The starting design was an 81-residue minibinder that lay with its beta strands against a largely helical MarR family protein from Chloroflexota.

Target sequence: MAEWSLFTNHANVLLAITRNPDIRLRELAAEVGISERAVKRIVADLERAGYLQRERHGRRNHYQINTEAAVATPIARGVHLGALITALLPMIAQSI

Starting design: QMLLSFDTADEFFAAFDKLSKGFDPKEAKEAKDYLLEEAKFYGARYKINATKDKDGNDILALALMGKNGNIAAFALLVSKH

The two are predicted to dock like this:
Amino acid sequence: MAEWSLFTNHANVLLAITRNPDIRLRELAAEVGISERAVKRIVADLERAGYLQRERHGRRNHYQINTEAAVATPIARGVHLGALITALLPMIAQSI
Amino acid sequence: QMLLSFDTADEFFAAFDKLSKGFDPKEAKEAKDYLLEEAKFYGARYKINATKDKDGNDILALALMGKNGNIAAFALLVSKH
């Protein structure tokens, strides 16, 4: 199994959060097609890596993306998170 | 940026080979080998985005799309100019 497939759901979660920074965990799980428990783990991974921060707003989280974070994948050396998002987000959006 | 969509793996990988020539050949081969393997299991649609980061570096993003519209597999190539 190639190292790159390990991060696909992390990317899908990150992109979904970018489109809706107030997304609920249940909605995020449905959109990505994985369990809520898997989403909670992925969000924790992204927060621990410094890619996002969350704030509690009532009964749901609000997310802020750290676009200046350096991406630590071997295939994207020197890429900031903002560049990864810019490159991938149009692929899941209806508009360019 | 240049966002391309393909309905077949053959068209996607032909475009990949053409567009990746400006990137490190070892990284391009590793990305291609990975995506070829994933394409055995995924690929309702195939997309390439050729773009630049804020510093002007070339980025080639390559994705196999799933039936739900999410990314099923992806790779990024970066070439500093």
């Amino acid at each position: 199994m190639a190292e790159w497939s390990l991060f696909t759901n992390h990317a899908n979660v990150l992109l979904a959060i970018t489109r809706n920074p107030d997304i609920r965990l249940r909605e995020l799980a449905a959109e990505v097609g994985i369990s809520e428990r898997a989403v909670k783990r992925i969000v924790a991974d992204l927060e621990r890596a410094g890619y996002l921060q969350r704030e509690r707003h009532g009964r749901r989280n609000h997310y802020q993306i750290n676009t200046e974070a350096a991406v630590a994948t071997p295939i994207a050396r020197g890429v900031h998170l903002g560049a990864l998002i810019t490159a991938l987000l149009p692929m899941i959006a209806q508009s360019i | 940026q240049m966002l391309l969509s393909f309905d077949t793996a053959d068209e996607f990988f032909a475009a990949f080979d053409k567009l990746s020539k400006g990137f490190d050949p070892k990284e391009a081969k590793e990305a291609k080998d990975y995506l070829l393997e994933e394409a055995k299991f995924y690929g309702a649609r195939y997309k390439i985005n050729a773009t630049k980061d804020k510093d002007g570096n070339d980025i080639l993003a390559l994705a196999l799309m799933g039936k739900n519209g999410n990314i099923a597999a992806f790779a990024l190539l970066v070439s500093k100019h």

The binder's third and fourth strands covered a nonpolar surface, with A61, A63 and M65 against target A87 and M91, and F74 and L76 reaching target A11, L84 and L88. From the second strand, binder K47 and N49 hydrogen-bonded to the target backbone. In a loop, binder N70 and I71 met the target around N12. All structures and binding effects described here were computed, and none was measured.

Changing A to L at position 61 of the binder gave looser predicted binding than the starting design. The alanine had rested on target A87, and leucine also reached L88 and M91. However, binder T51 lost target A87, and binder L76 lost target L84 and L88. The larger side chain probably crowded a surface that already fitted closely.

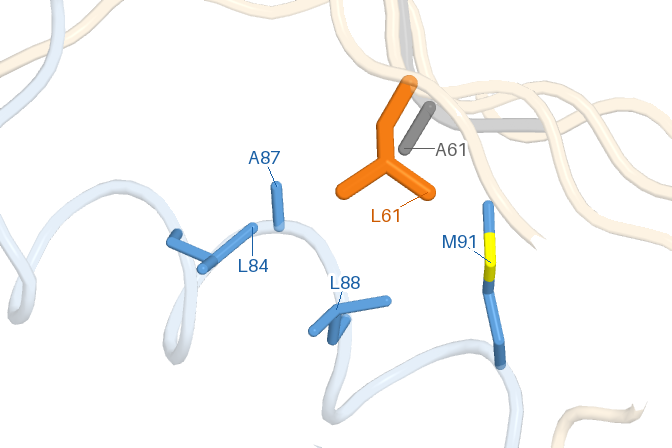
Close-up of A to L at binder position 61 near target L84, A87, L88 and M91, with the old side chain gray, the new one orange and target residues blue. Each close-up shows one of several predicted models, with close polar atoms joined by dashes; the description keeps to bonds found in a majority of the models.

Against the best design so far, the variant with L to Y at position 3 and M to V at position 65 roughly tied on predicted affinity. Tyrosine lay against target P90 as leucine had, while the shorter valine kept only a faint contact with target M91. Binder T51 also lost target A87. Neither change was kept.

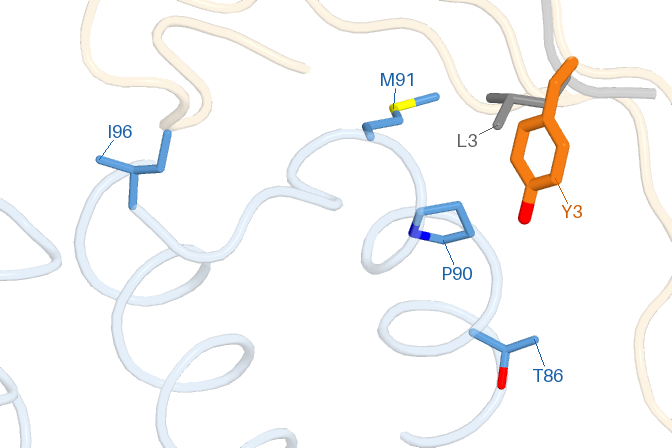
Close-up of L to Y at binder position 3, with target T86, P90, M91 and I96.

The change from L to R at position 36 seemed to do nothing to modelled binding. Neither side chain, on the binder's second helix, made lasting contact with the target, so the new charge had no evident partner there. Leucine stayed.

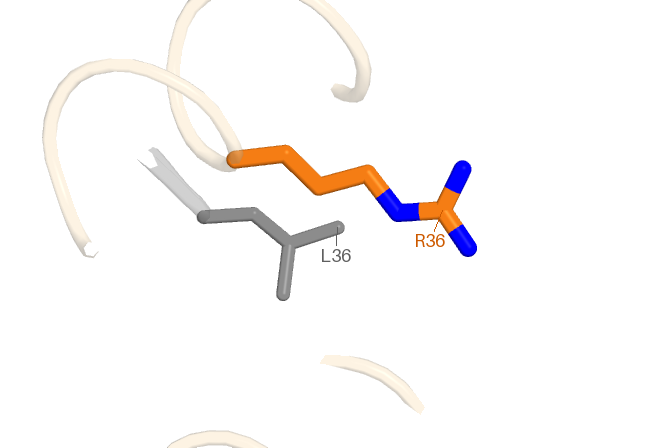
Close-up of L to R at binder position 36, with no target residue near enough to be drawn.

Changing Q to S at position 1 and A to Y at position 31 produced tighter predicted binding. Serine gave up a marginal contact with target P90. On the second helix, where alanine had not engaged the target, tyrosine lay against target P74 and I75 and hydrogen-bonded to R77 and the backbone of P74. Binder F74 also gained target I75. The tyrosine looked the likelier cause, though this variant could not separate the changes. Both were carried forward.

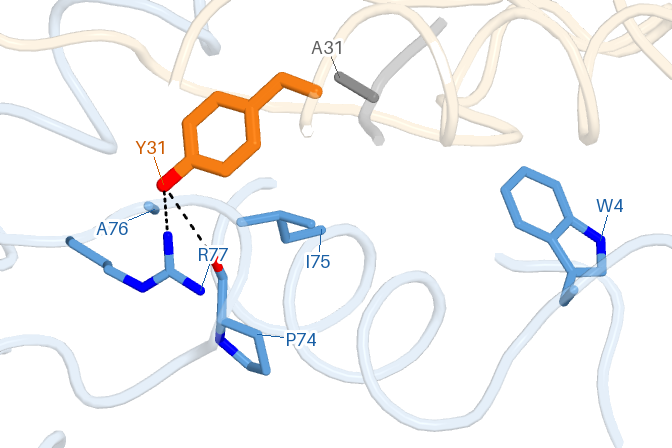
Close-up of A to Y at binder position 31, with target W4, P74, I75, A76 and R77.

Against this new best design, the variant with E to L at position 27 came out about level on predicted affinity. The glutamate had only grazed target R77, and leucine found no regular partner. So faint a contact apparently contributed little, despite the opposite charges. The change was not kept.

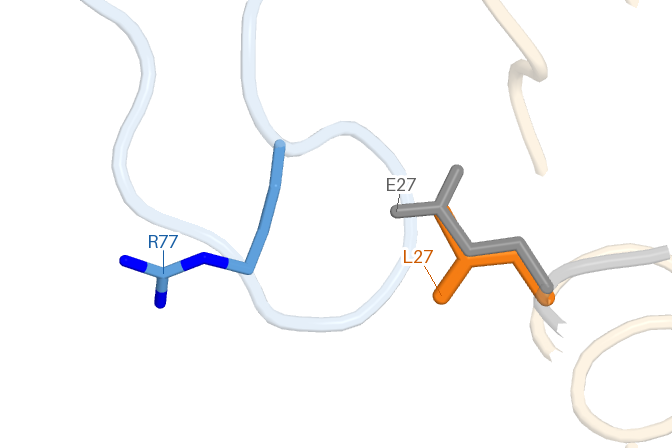
Close-up of E to L at binder position 27, with target R77.

The change from L to I at position 3 appeared to make no difference to computed binding. Isoleucine met target P90 just as leucine and tyrosine had, suggesting that this first-strand position accepted nonpolar bulk of various shapes. Leucine was retained.

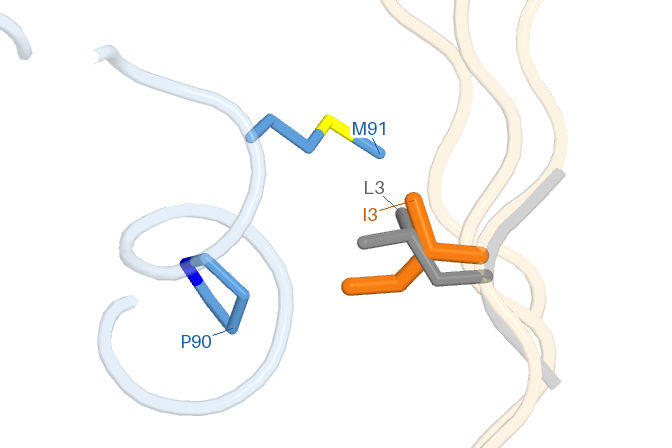
Close-up of L to I at binder position 3, with target P90 and M91.

Changing L to F at position 76 gave weaker predicted binding than the best design so far. The leucine, on the fourth strand, sat among target A76, L84 and L88 and shared a backbone hydrogen bond with target I75. Phenylalanine kept all of this and added V79 and A87, but binder T51 and A61 both lost target A87. The ring may have wedged the neighboring strands away from the helix, and it was not adopted.

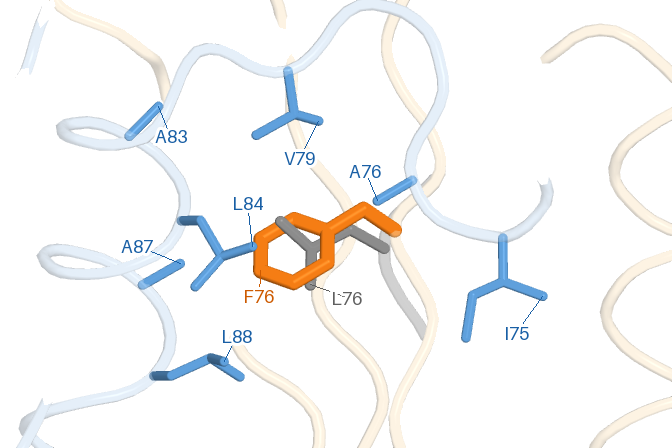
Close-up of L to F at binder position 76, with target I75, A76, V79, A83, L84, A87 and L88.

The variant with Y to L at position 34 and I to F at position 59 lost heavily on predicted affinity. Leucine kept little of the tyrosine's contact with target I75. Phenylalanine pressed against target V79 and A83, where isoleucine had only brushed A83 and A87. Binder T51 lost target A87, binder L76 lost target L88, and the salt bridge from binder K54 to target E68 disappeared. Either the thinner cover over I75 or the added bulk could have been responsible, and both changes were dropped.

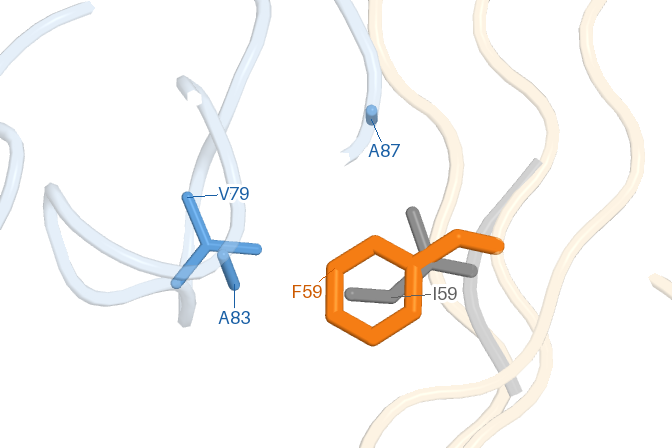
Close-up of I to F at binder position 59, with target V79, A83 and A87.

The change from Y to K at position 42 seemed to help modelled binding. This loop position had skimmed target M1 and now skimmed target S5, which hardly explained the gain. Elsewhere, binder I71 settled against target T8 and binder F74 reached target F7, so the effect may have been indirect. The lysine was carried forward.

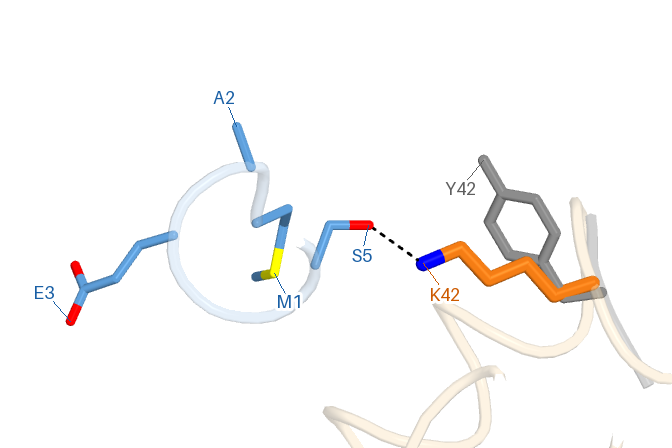
Close-up of Y to K at binder position 42, with target M1, A2, E3 and S5.

Changing A to V at position 72 loosened predicted binding relative to the best design so far. Both side chains only brushed target T8, but with valine, binder N70 lost its contact with target N12 and its hydrogen bond to the backbone of target E31. A branched residue on this part of the fourth strand may have shifted the preceding loop. Alanine stayed.

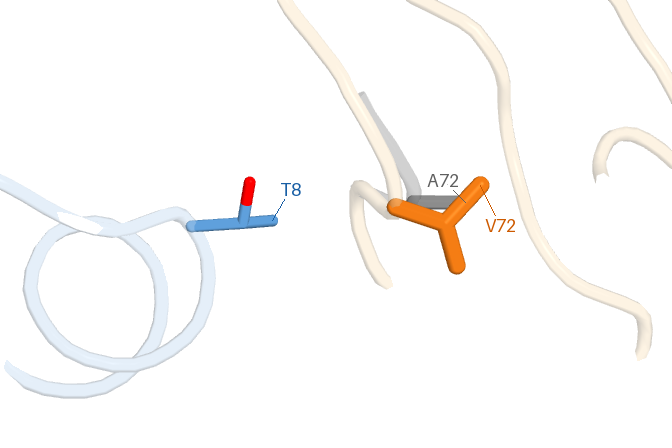
Close-up of A to V at binder position 72, with target T8.

The variant with D to L at position 53 and L to F at position 76 fell far behind on predicted affinity. Leucine made firmer contact with target A83 than aspartate had, and phenylalanine again reached target V79 and A87. Binder Y31 regained a hydrogen bond to target R77, but binder T51 and A61 lost target A87, and binder F74 lost target F7. The drop exceeded that seen earlier with phenylalanine alone, hinting at a further cost from position 53, which was not tested separately. Neither change was kept.

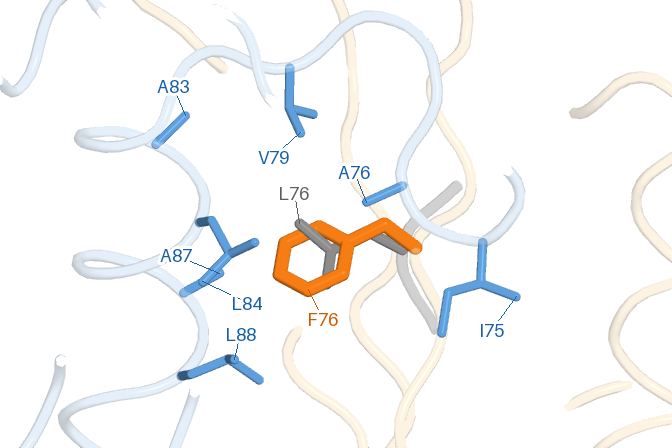
Close-up of L to F at binder position 76, with target I75, A76, V79, A83, L84, A87 and L88.

The change from E to Y at position 30 seemed to hurt computed binding badly. The glutamate had formed a salt bridge with target R77, whereas tyrosine held no lasting contact. Binder F74 also lost target F7, and binder L76 lost target A76. The charge pair probably helped anchor the second helix to this target loop, and glutamate was retained.

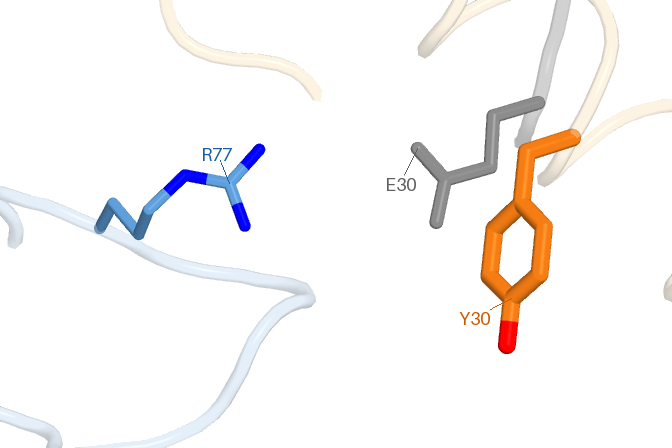
Close-up of E to Y at binder position 30, with target R77.

Changing N to Y at position 70 produced tighter predicted binding than the best design so far. The asparagine had touched target N12 and hydrogen-bonded to the backbone of target E31 and V32. Tyrosine lay against target N12, A16, E31 and I92 and hydrogen-bonded to R19 and E31. Binder N68 took over the bond to the V32 backbone, although binder F74 lost target F7. A ring with a polar tip seemed well suited to this site of nonpolar surface and charged side chains, and it was carried forward.

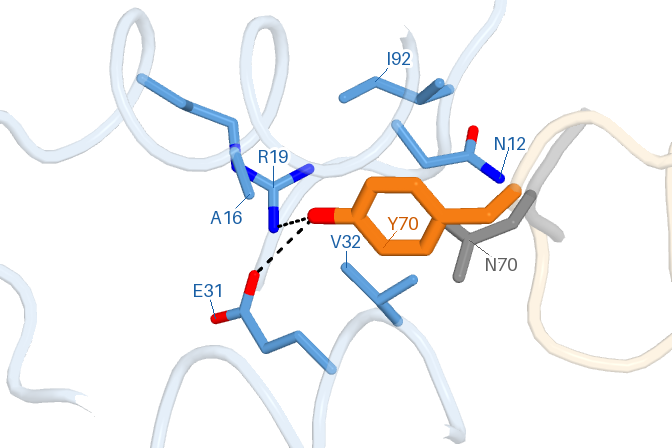
Close-up of N to Y at binder position 70, with target N12, A16, R19, E31, V32 and I92.

Against that design, the variant with Y to A at position 31 lost on predicted affinity. Restoring alanine removed the contacts with target P74 and I75 and the hydrogen bond to the P74 backbone. Binder Y34 and F74 lost target I75 as well. This reversal isolated the tyrosine's contribution and suggested that it also held its aromatic neighbors against the target loop. Tyrosine stayed.

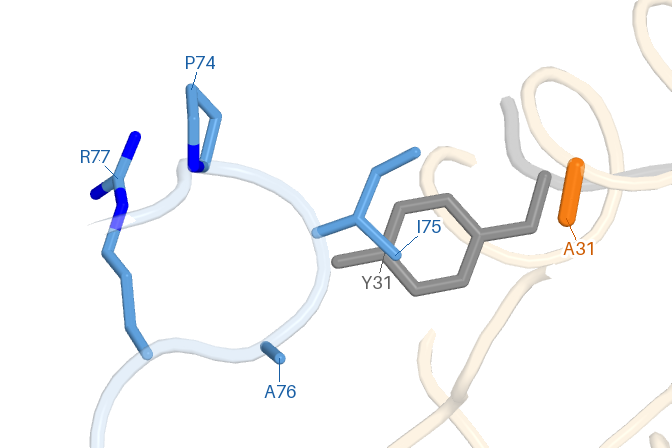
Close-up of Y to A at binder position 31, with target P74, I75, A76 and R77.

The change from E to Q at position 27 seemed to leave modelled binding as it was. Glutamine grazed target R77 much as glutamate had. As with leucine, removing this charge cost nothing evident, in contrast to the result at position 30. The change was not kept.

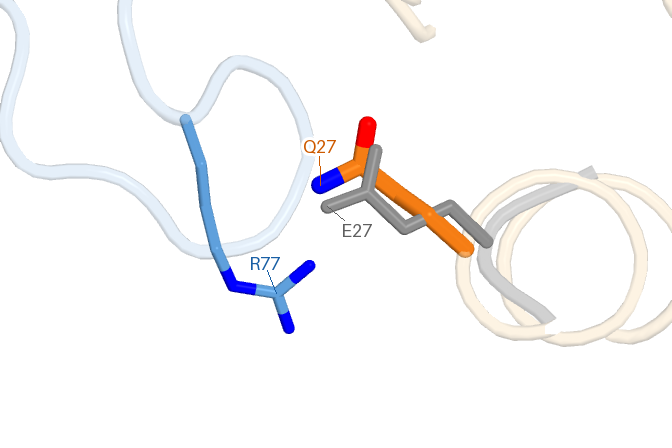
Close-up of E to Q at binder position 27, with target R77.

Changing L to F at position 76, now with Y70 in place, gave looser predicted binding. The ring again added target V79 and A87 while binder T51 and A61 lost A87. A new contact between binder L3 and target M91 did not compensate. The recurring pattern supported crowding as the cause, and leucine stayed.

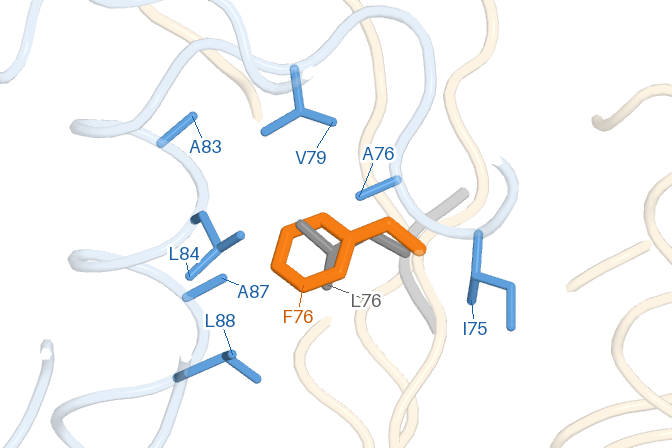
Close-up of L to F at binder position 76, with target I75, A76, V79, A83, L84, A87 and L88.

The variant with A to S at position 73 lost by a wide margin on predicted affinity. The alanine, on the fourth strand, had only skimmed target T8. With serine, the complex could not be modelled with confidence, so no contacts could explain the result. A hydroxyl may have been poorly tolerated in a nonpolar setting, but that remained a guess. Alanine was retained.

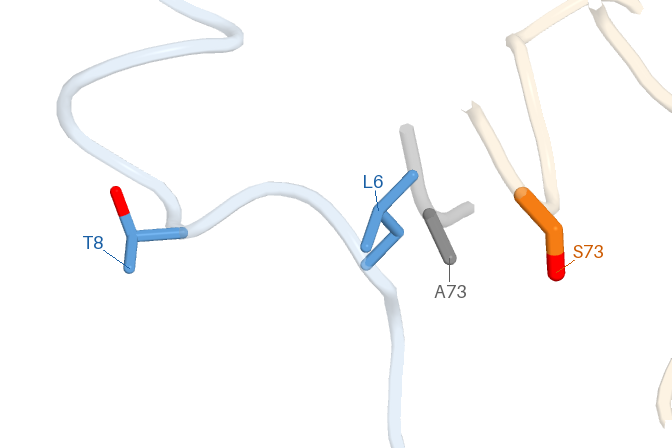
Close-up of A to S at binder position 73, with target L6 and T8.

The change from A to I at position 61 appeared to hurt computed binding. Like leucine, isoleucine reached beyond target A87 to L88 and M91. Binder L3 gained target M91, but binder T51 lost target A87, F74 lost target T8, and L76 lost target L88. Both larger side chains thus seemed to make their contacts at their neighbors' expense, and alanine stayed.

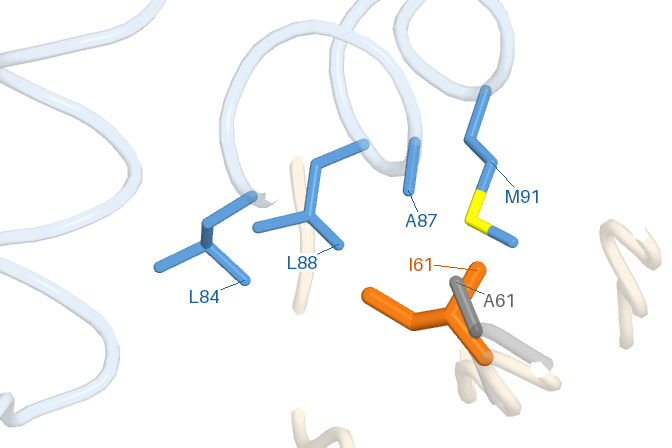
Close-up of A to I at binder position 61, with target L84, A87, L88 and M91.

The best design overall carried Q to S at position 1, A to Y at position 31, Y to K at position 42 and N to Y at position 70. It was predicted to bind far better than the starting design, with a confidently modelled interface.

Final design: SMLLSFDTADEFFAAFDKLSKGFDPKEAKEYKDYLLEEAKFKGARYKINATKDKDGNDILALALMGKNGYIAAFALLVSKH

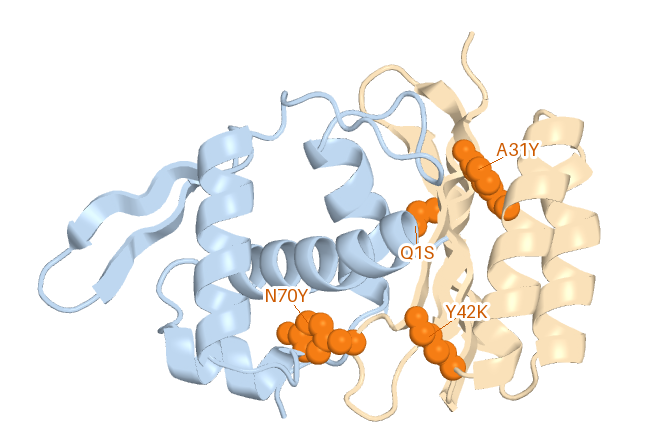
The whole final complex, with the target pale blue, the binder pale orange and the side chains that differ from the start shown as orange spheres.

For this target, the predictions favored a close-fitting nonpolar sheet over target L84, A87, L88 and M91, with alanine at binder position 61 and leucine at 76. Binder I71 and F74 completed that surface, while K47, N49 and the backbone of L76 supplied hydrogen bonds. The clearest added contacts came from tyrosines on either side of it, at 31 against target P74 and I75, and at 70 between target N12, R19 and E31. The predictions also favored glutamate at 30 to pair with target R77 and, for less clear reasons, lysine at 42. Binder positions 3, 27 and 36 tolerated the replacements tried. The changes to avoid were added bulk at 61, 72 or 76, serine at 73, and loss of the acid at 30 or the ring at 31. Larger side chains in the middle of the sheet touched more of the target but were predicted to bind less well, apparently because they displaced contacts already in place.